Client: What surface of the target does the binder cover?

Consultant: The target is a DUF982 domain-containing protein from Alphaproteobacteria. The binder, a nanobody, covers two largely hydrophobic loop stretches and the polar ends of neighboring helices. All the structures and binding outcomes here come from computation, and none from experiment.

Client: These are the sequences, numbered sequentially along each chain rather than by an antibody scheme.

Target: MAEHAIHPPIHLVTHPDEPIRSLEAAAKVIRRHAGELPRPQRAGLLQQLKHASTLQEAEAAGNAFRAWAEAQGLLLVPPEDGKRA

Starting nanobody: QVQLVESGGGLVQPGGSLRLSCAASGSISDFNLMGWYRQAPGKQRELVAHILSTGFPGYADSVKGRFTISRDNAKNTVYLQMNSLKPEDTAVYYCNEYQFTRLGGGRRYRLIRTSWGQGTQVTVSS

Structure prediction before any mutation:
Amino acid sequence: MAEHAIHPPIHLVTHPDEPIRSLEAAAKVIRRHAGELPRPQRAGLLQQLKHASTLQEAEAAGNAFRAWAEAQGLLLVPPEDGKRA
Amino acid sequence: QVQLVESGGGLVQPGGSLRLSCAASGSISDFNLMGWYRQAPGKQRELVAHILSTGFPGYADSVKGRFTISRDNAKNTVYLQMNSLKPEDTAVYYCNEYQFTRLGGGRRYRLIRTSWGQGTQVTVSS
Repeated sequence: MAEHAIHPPIHLVTHPDEPIRSLEAAAKVIRRHAGELPRPQRAGLLQQLKHASTLQEAEAAGNAFRAWAEAQGLLLVPPEDGKRA
Repeated sequence: QVQLVESGGGLVQPGGSLRLSCAASGSISDFNLMGWYRQAPGKQRELVAHILSTGFPGYADSVKGRFTISRDNAKNTVYLQMNSLKPEDTAVYYCNEYQFTRLGGGRRYRLIRTSWGQGTQVTVSS
């Protein structure tokens, strides 16, 4: 699988133990909650996540997912250990 | 401190139905994630379904369309309606809760507590 990473990882209240580190993981989040999303919004974001092929497209897809998560009120603060060198 | 008590497990034939309940008591936050995990013998514990206190249910692919999670916030209780049960659904089902506190005026949260129930056995067998 071409690793279209999400960096930094996205922390979600729906996945407290499992930060979202890739576009594939982000797509799984959308599918897991698909019944709660209007079909056009879900389809558009899933298509963007699935079809990103360049680094620019992957970055844009990750940003779209983060914006979606923020709009849903799903963002979780990373654990306190993130300041180490 | 939060206590989680599961109930509703049992023995049922393939195609049957069961309804699990999980009542939470103790220091309950206004915003939490409650859900069900299951573990069959020799397998790793896996998510079945979960739901935030604001709604927003999520399901594992293996149970979509057959299981429905819901909650009654006044009773701090989450329910799992399990229909069209298969032998593969046989497992100990554990209720769990993640509690969050809201940070400042933003829409960000911090995890403050994780709790697990002791489990209830579901067996799907002829």

Mutations are always in the binder, and the parent sequence is the best design so far. What happens with L52A/L111W?

Consultant: L52 in CDR2 rests against target V13 and T14, while L111 in CDR3 grazes P16 and L76. The variant is predicted to destabilize the complex. A52 has no lasting contact, W111 only brushes target L76, and binder F56 loses target W68 and L74. Alanine probably leaves unfilled the space that leucine occupies.

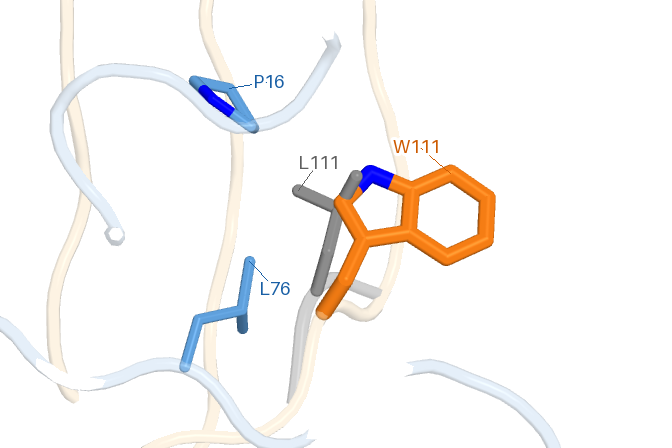
L111W near target P16 and L76, with the old side chain gray, the new one orange and target residues blue. Throughout, dashed lines are the polar contacts of just the one model drawn; the text follows the consensus of the predictions, so the two can differ.

Client: What about Y59Q/F100W/Y109M?

Consultant: Y59 in CDR2 makes a backbone hydrogen bond with target R32. In CDR3, F100 contacts target V13, P16 and L76, and Y109 touches V13 while pairing its backbone with L75 and V77. Predicted affinity decreases sharply. No reliable binding arrangement emerges, so contacts cannot identify the cause.

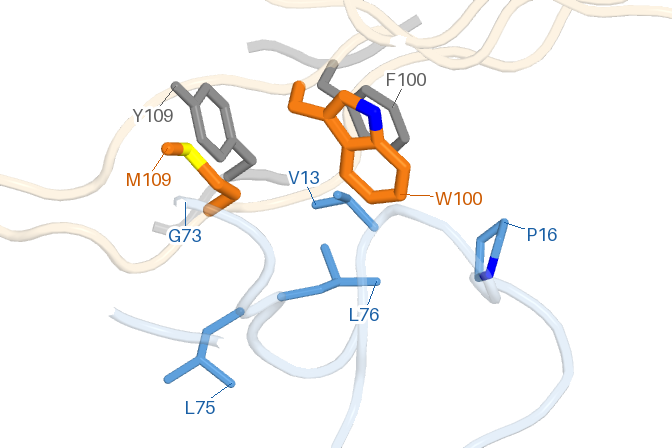
Y109M and F100W with target V13, P16, G73, L75 and L76.

Client: And L33I/F100L?

Consultant: L33 in CDR1 lies against target T14 and P16, and F100 spans V13, P16 and L76. This pair is predicted to be harmful. Both new side chains reach only target V13, which binder F31 and L52 lose. Although still hydrophobic, the replacements seem to have the wrong shapes to cover the patch.

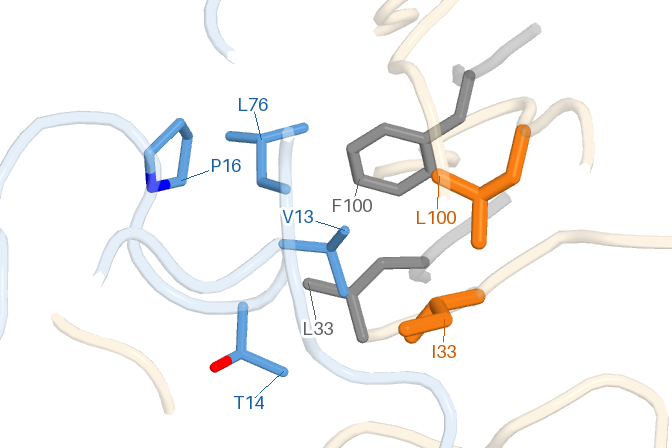
L33I and F100L with target V13, T14, P16 and L76.

Client: How does L52S/P57W fare?

Consultant: L52 covers target V13 and T14, and P57 in CDR2 leans on E36. The change is predicted to be deleterious. W57 forms a backbone hydrogen bond with target A34, but S52 holds no contact and binder F56 loses target W68. A small polar serine is probably a poor cover for valine.

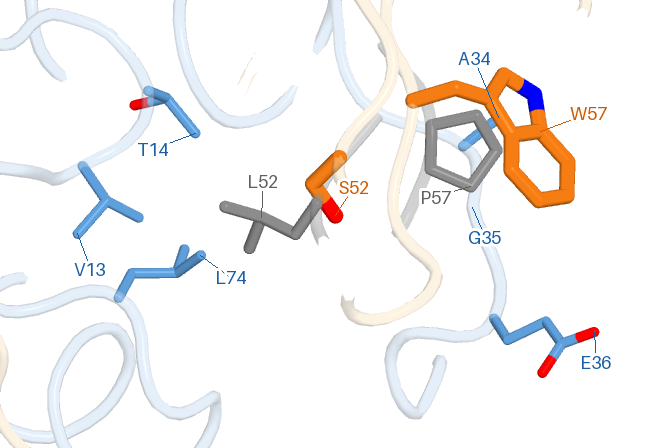
P57W and L52S with target V13, T14, A34, E36 and L74.

Client: What does L103A/L111Y do?

Consultant: Both sit in CDR3, where L103 contacts target V77 and L111 skims P16 and L76. The variant is predicted to stabilize the complex and becomes the parent sequence. A103 only grazes target V77, Y111 only grazes L76, and binder L33 loses target P16. These contacts do not explain the gain.

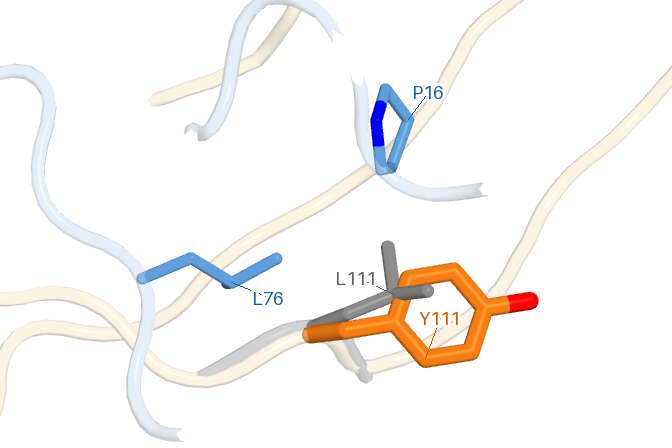
L111Y beside target P16 and L76.

Client: How about L52F/R108D?

Consultant: L52 sits on target V13 and T14, and R108 in CDR3 lies along L75. This is predicted to be strongly deleterious. F52 keeps both partners and adds target L74, but binder F56 loses target T14 and W68, and D108 has little contact. The added ring may crowd F56, and aspartate may suit the hydrophobic surface poorly.

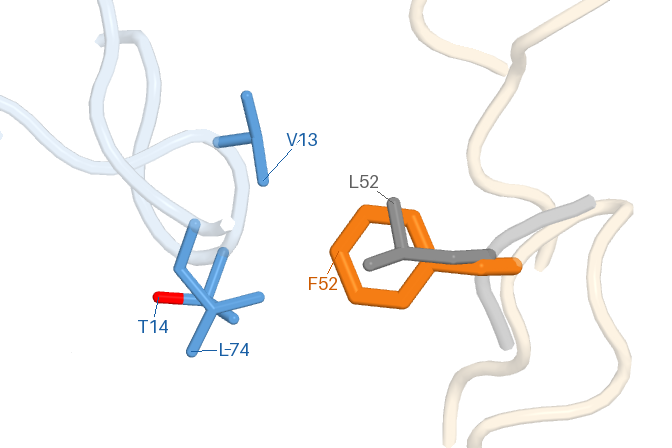
L52F with target V13, T14 and L74.

Client: And L52I/F56K/R108N?

Consultant: Besides L52 on target V13 and T14 and R108 on L75, this replaces F56, the CDR2 ring touching target T14, H33, E36, W68 and L74. Predicted affinity decreases steeply. K56 contacts target E36 and hydrogen-bonds to Q72, while I52 and N108 make only glancing contact. The new polar bonds apparently cannot repay so much lost packing.

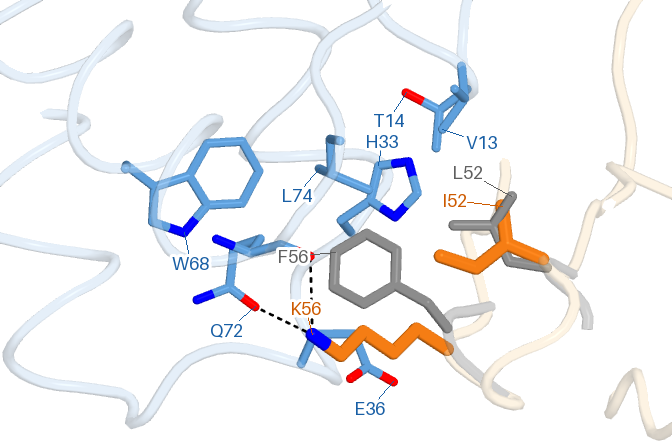
F56K and L52I with target V13, T14, H33, E36, W68, Q72 and L74.

Client: What comes of F31L/T101E/R108T?

Consultant: F31 in CDR1 touches target V13, T101 in CDR3 has no regular partner, and R108 contacts target L75. Predicted affinity increases, and all three mutations join the parent sequence. L31 keeps target V13, E101 stays free, and T108 lies against L75, L76 and V77. Binder L33 also regains target P16. Threonine's branched side chain may suit this extended stretch, though its contribution is not isolated.

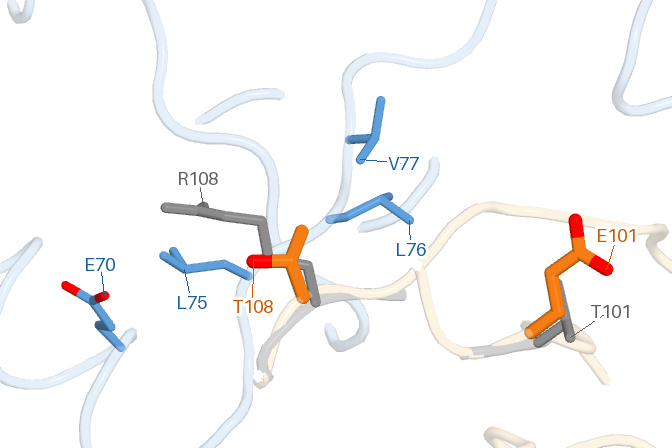
R108T and T101E with target E70, L75, L76 and V77.

Client: What about F56T/P57Q/T108A?

Consultant: F56 now touches target Q72 alongside its earlier partners, P57 rests on E36, and T108 covers L75 through V77. The variant is predicted to destabilize the complex severely. T56 merely brushes target T14 and H33, Q57 has no lasting contact, and A108 keeps only L75. Hydrogen bonds from binder H50 to target H33 and binder Y59 to target R32 also vanish, suggesting that CDR2 loosens as a whole.

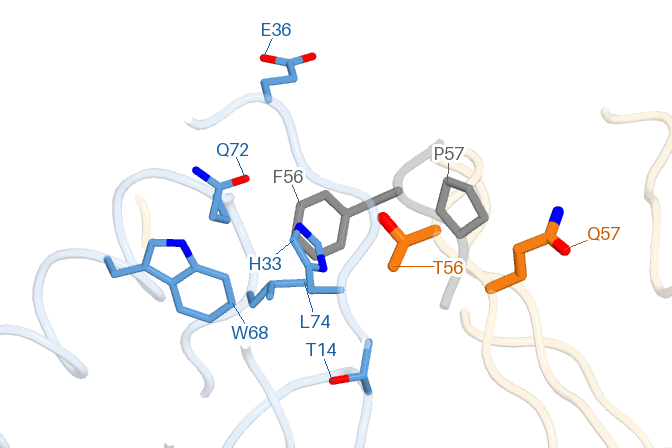
F56T and P57Q with target T14, H33, E36, W68, Q72 and L74.

Client: And S29A/T114D?

Consultant: Neither S29 in CDR1 nor T114 in CDR3 touches the target consistently. The pair is predicted to be beneficial and is carried forward. The new residues also lack lasting contacts, although binder P57 gains a backbone hydrogen bond to target H33. Any effect is probably indirect, and the contacts leave its cause unclear.

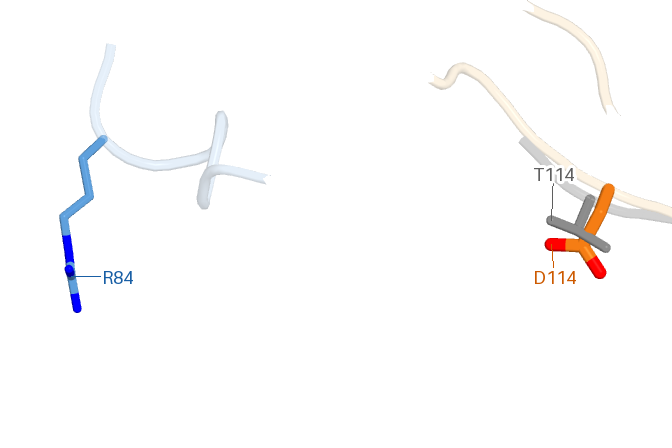
T114D shown with target R84.

Client: How does F56S/R110F compare?

Consultant: F56 is the ring lodged between the target's loops and helices, while R110 in CDR3 grazes target L76. This is predicted to be very harmful. S56 hydrogen-bonds to target E36, F110 contacts V77, and binder D114 forms a salt bridge with target R84. These additions seem insufficient to replace the ring's broad packing.

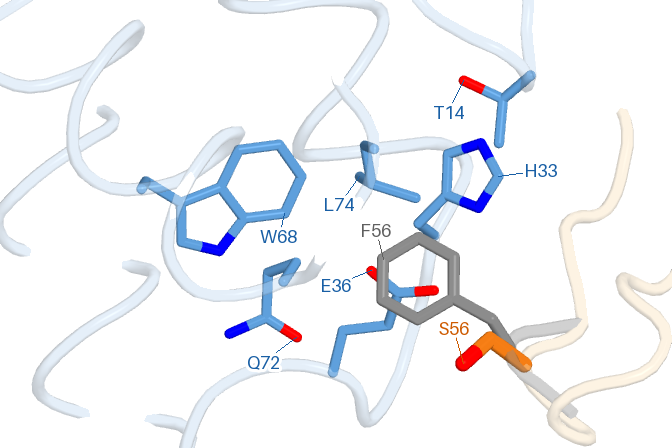
F56S with target T14, H33, E36, W68, Q72 and L74.

Client: What happens with L33V/F100W/R110F?

Consultant: L33 now contacts only target T14, F100 covers V13, P16 and L76, and R110 skims L76. Predicted affinity decreases greatly, and the binder has no dependable placement. Both variants containing F100W share this result, so tryptophan may be too bulky here, but each carries other mutations.

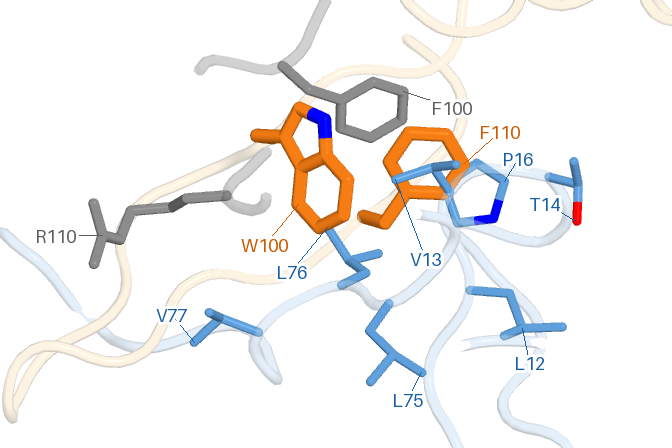
F100W and R110F laid onto the parent's pose, with target V13, P16, L75, L76 and V77.

Client: What about G58S/Y98T?

Consultant: G58 in CDR2 lightly touches target R32 and H33. Y98 in CDR3 rests on target P16 and D17 and hydrogen-bonds to D17. The pair is predicted to be highly deleterious. T98 only grazes target P16, probably being too short to reach D17. S58 remains marginal, but binder H50 loses target H33 and framework L47 loses target R32, so either site could be responsible.

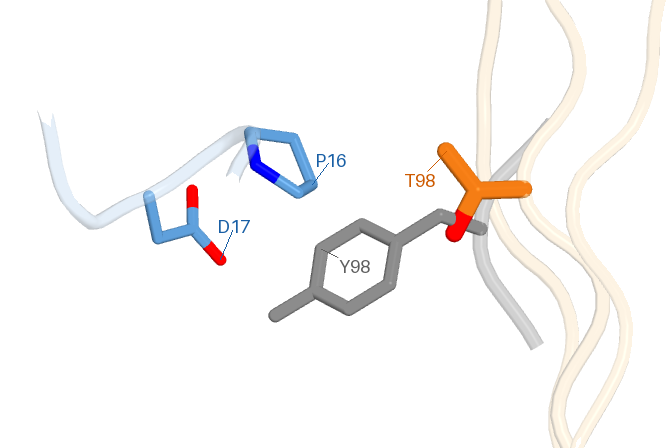
Y98T with target P16 and D17.

Client: And Y98F/Y111D?

Consultant: Y98 engages target P16 and D17, while Y111 just reaches L76. The variant is predicted to destabilize the complex substantially. F98 contacts target P16 and R84, and D111 makes a salt bridge with R84. Phenylalanine lacks the hydroxyl for bonding to target D17, which may matter more than the new charge pair.

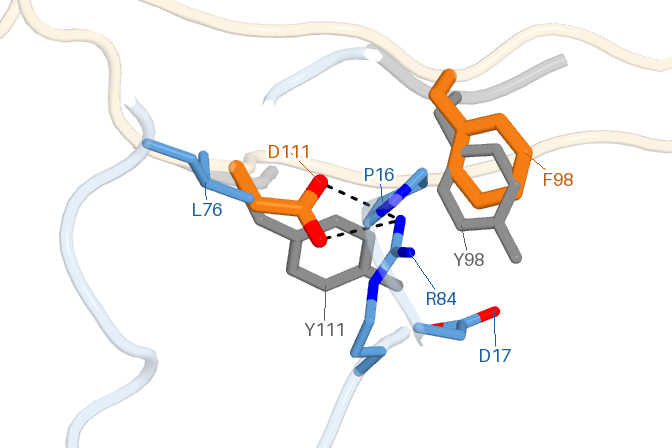
Y98F and Y111D with target P16, D17, L76 and R84.

Client: How does L31P/L33F do?

Consultant: These CDR1 leucines touch target V13 and T14, respectively. Predicted affinity decreases by a wide margin. P31 loses contact, and F33 occupies target V13 and T14 while binder L52 loses both. The ring probably displaces its neighbor, and proline may also distort the loop.

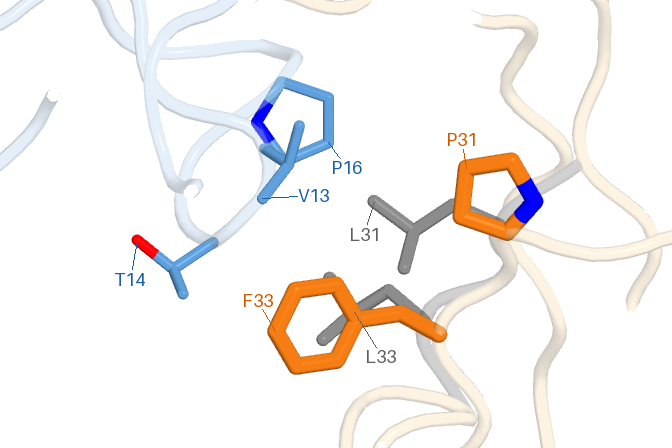
L33F and L31P with target V13, T14 and P16.

Client: What of F56T/G58Y?

Consultant: F56 reaches from target T14 across to W68 and L74, and G58 lies lightly against R32 and H33. This is predicted to be severely harmful. T56 keeps only target H33, and Y58 contacts R32. As in the variant with G58S, binder L47 and H50 lose target R32 and H33, respectively, hinting that position 58 has little room for a side chain.

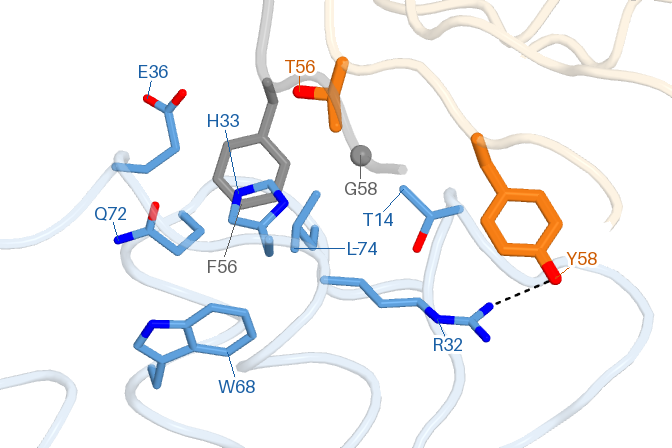
F56T and G58Y with target T14, R32, H33, E36, W68, Q72 and L74.

Client: And L52W/Y98F/Y109P?

Consultant: L52 covers target V13 and T14, Y98 engages P16 and D17, and Y109 touches V13 and pairs with the backbone of L75 and V77. The combination is predicted to be strongly deleterious, with no trustworthy bound structure. Proline cannot donate a backbone hydrogen bond, but tryptophan's bulk or the missing hydroxyl could also contribute.

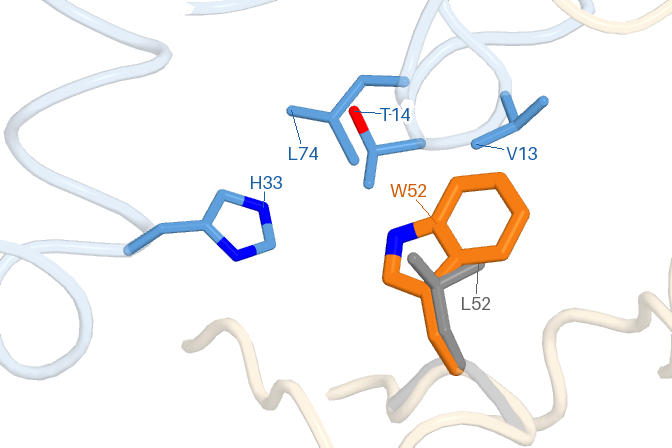
L52W laid onto the parent's pose, with target V13, T14, H33 and L74.

Client: What does L52A/Y98I do?

Consultant: L52 contacts target V13 and T14, and Y98 contacts P16 and bonds to D17. Predicted affinity decreases drastically. The binder shifts, with A52 out of contact and I98 against target P16 and R84. Binder Y37 now bonds to target D17 and R84, but binder K64 approaches the like-charged target R32. The two original side chains probably help hold the orientation.

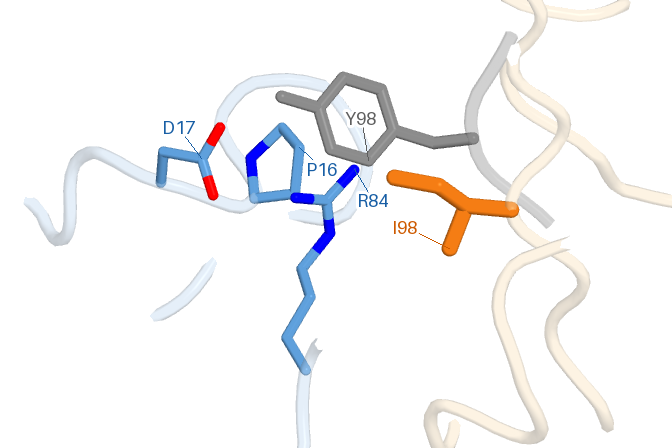
Y98I with target P16, D17 and R84.

Client: How about F56S/F100Y?

Consultant: F56 bridges the target's loops and helices, and F100 sits on target V13, P16 and L76. The variant is predicted to be harmful, though less so than F56S/R110F. S56 touches only target E36. Y100 keeps target V13 and L76 and bonds to the V13 backbone, but loses P16. That bond may soften the loss of F56, although the differing companion mutations leave this uncertain.

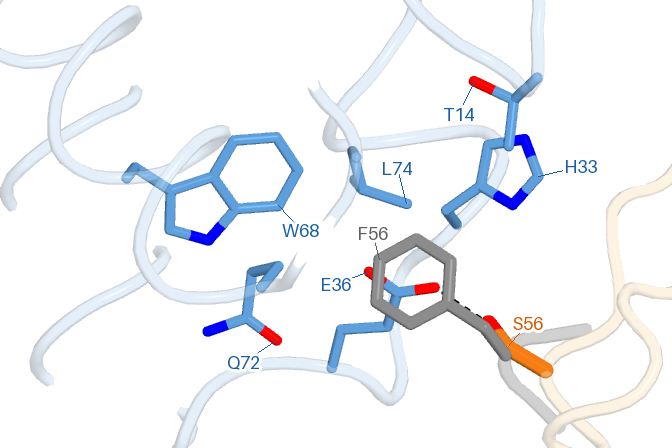
F56S with target T14, H33, E36, W68, Q72 and L74.

Client: Which design is best overall?

Consultant: It is the one carrying S29A/F31L/T101E/L103A/R108T/L111Y/T114D. Its predicted affinity increases greatly over the start, and its interface is modelled with confidence.

Final nanobody: QVQLVESGGGLVQPGGSLRLSCAASGSIADLNLMGWYRQAPGKQRELVAHILSTGFPGYADSVKGRFTISRDNAKNTVYLQMNSLKPEDTAVYYCNEYQFERAGGGRTYRYIRDSWGQGTQVTVSS

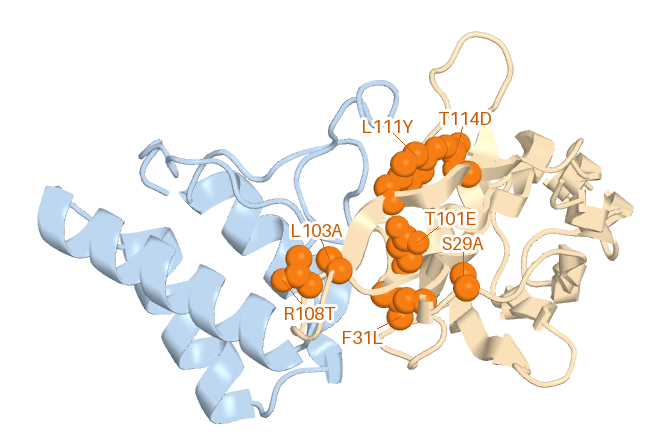
The whole final complex, with the target pale blue, the binder pale orange and side chains that differ from the start as orange spheres.

Client: So what does this target want from a binder?

Consultant: The predictions favor a closely fitted hydrophobic core, with the caveat that no mutation appears on its own. Binder L31, L33, L52 and F100 cover target V13, T14 and P16, while the ring of F56 joins target T14 to H33, E36, W68, Q72 and L74. Binder Y98 supplies both a ring for target P16 and a hydroxyl for D17.

Around that core, they favor keeping the hydrogen bonds from binder H50, P57, Y59 and K64 to target R31 through H33, with glycine at binder position 58. Along target L75 through V77, they favor compact T108 and the backbone pairing of Y109, with binder R107 bonding to the backbone of target E70 and A71.

They disfavor resizing or reshaping the leucines at binder positions 33 and 52, replacing F56 with a small or charged residue, putting tryptophan at 100, and giving up tyrosine at 98. New hydrogen bonds or salt bridges do not make up for a disrupted core in these variants, and the predicted gains come from changes around its edge.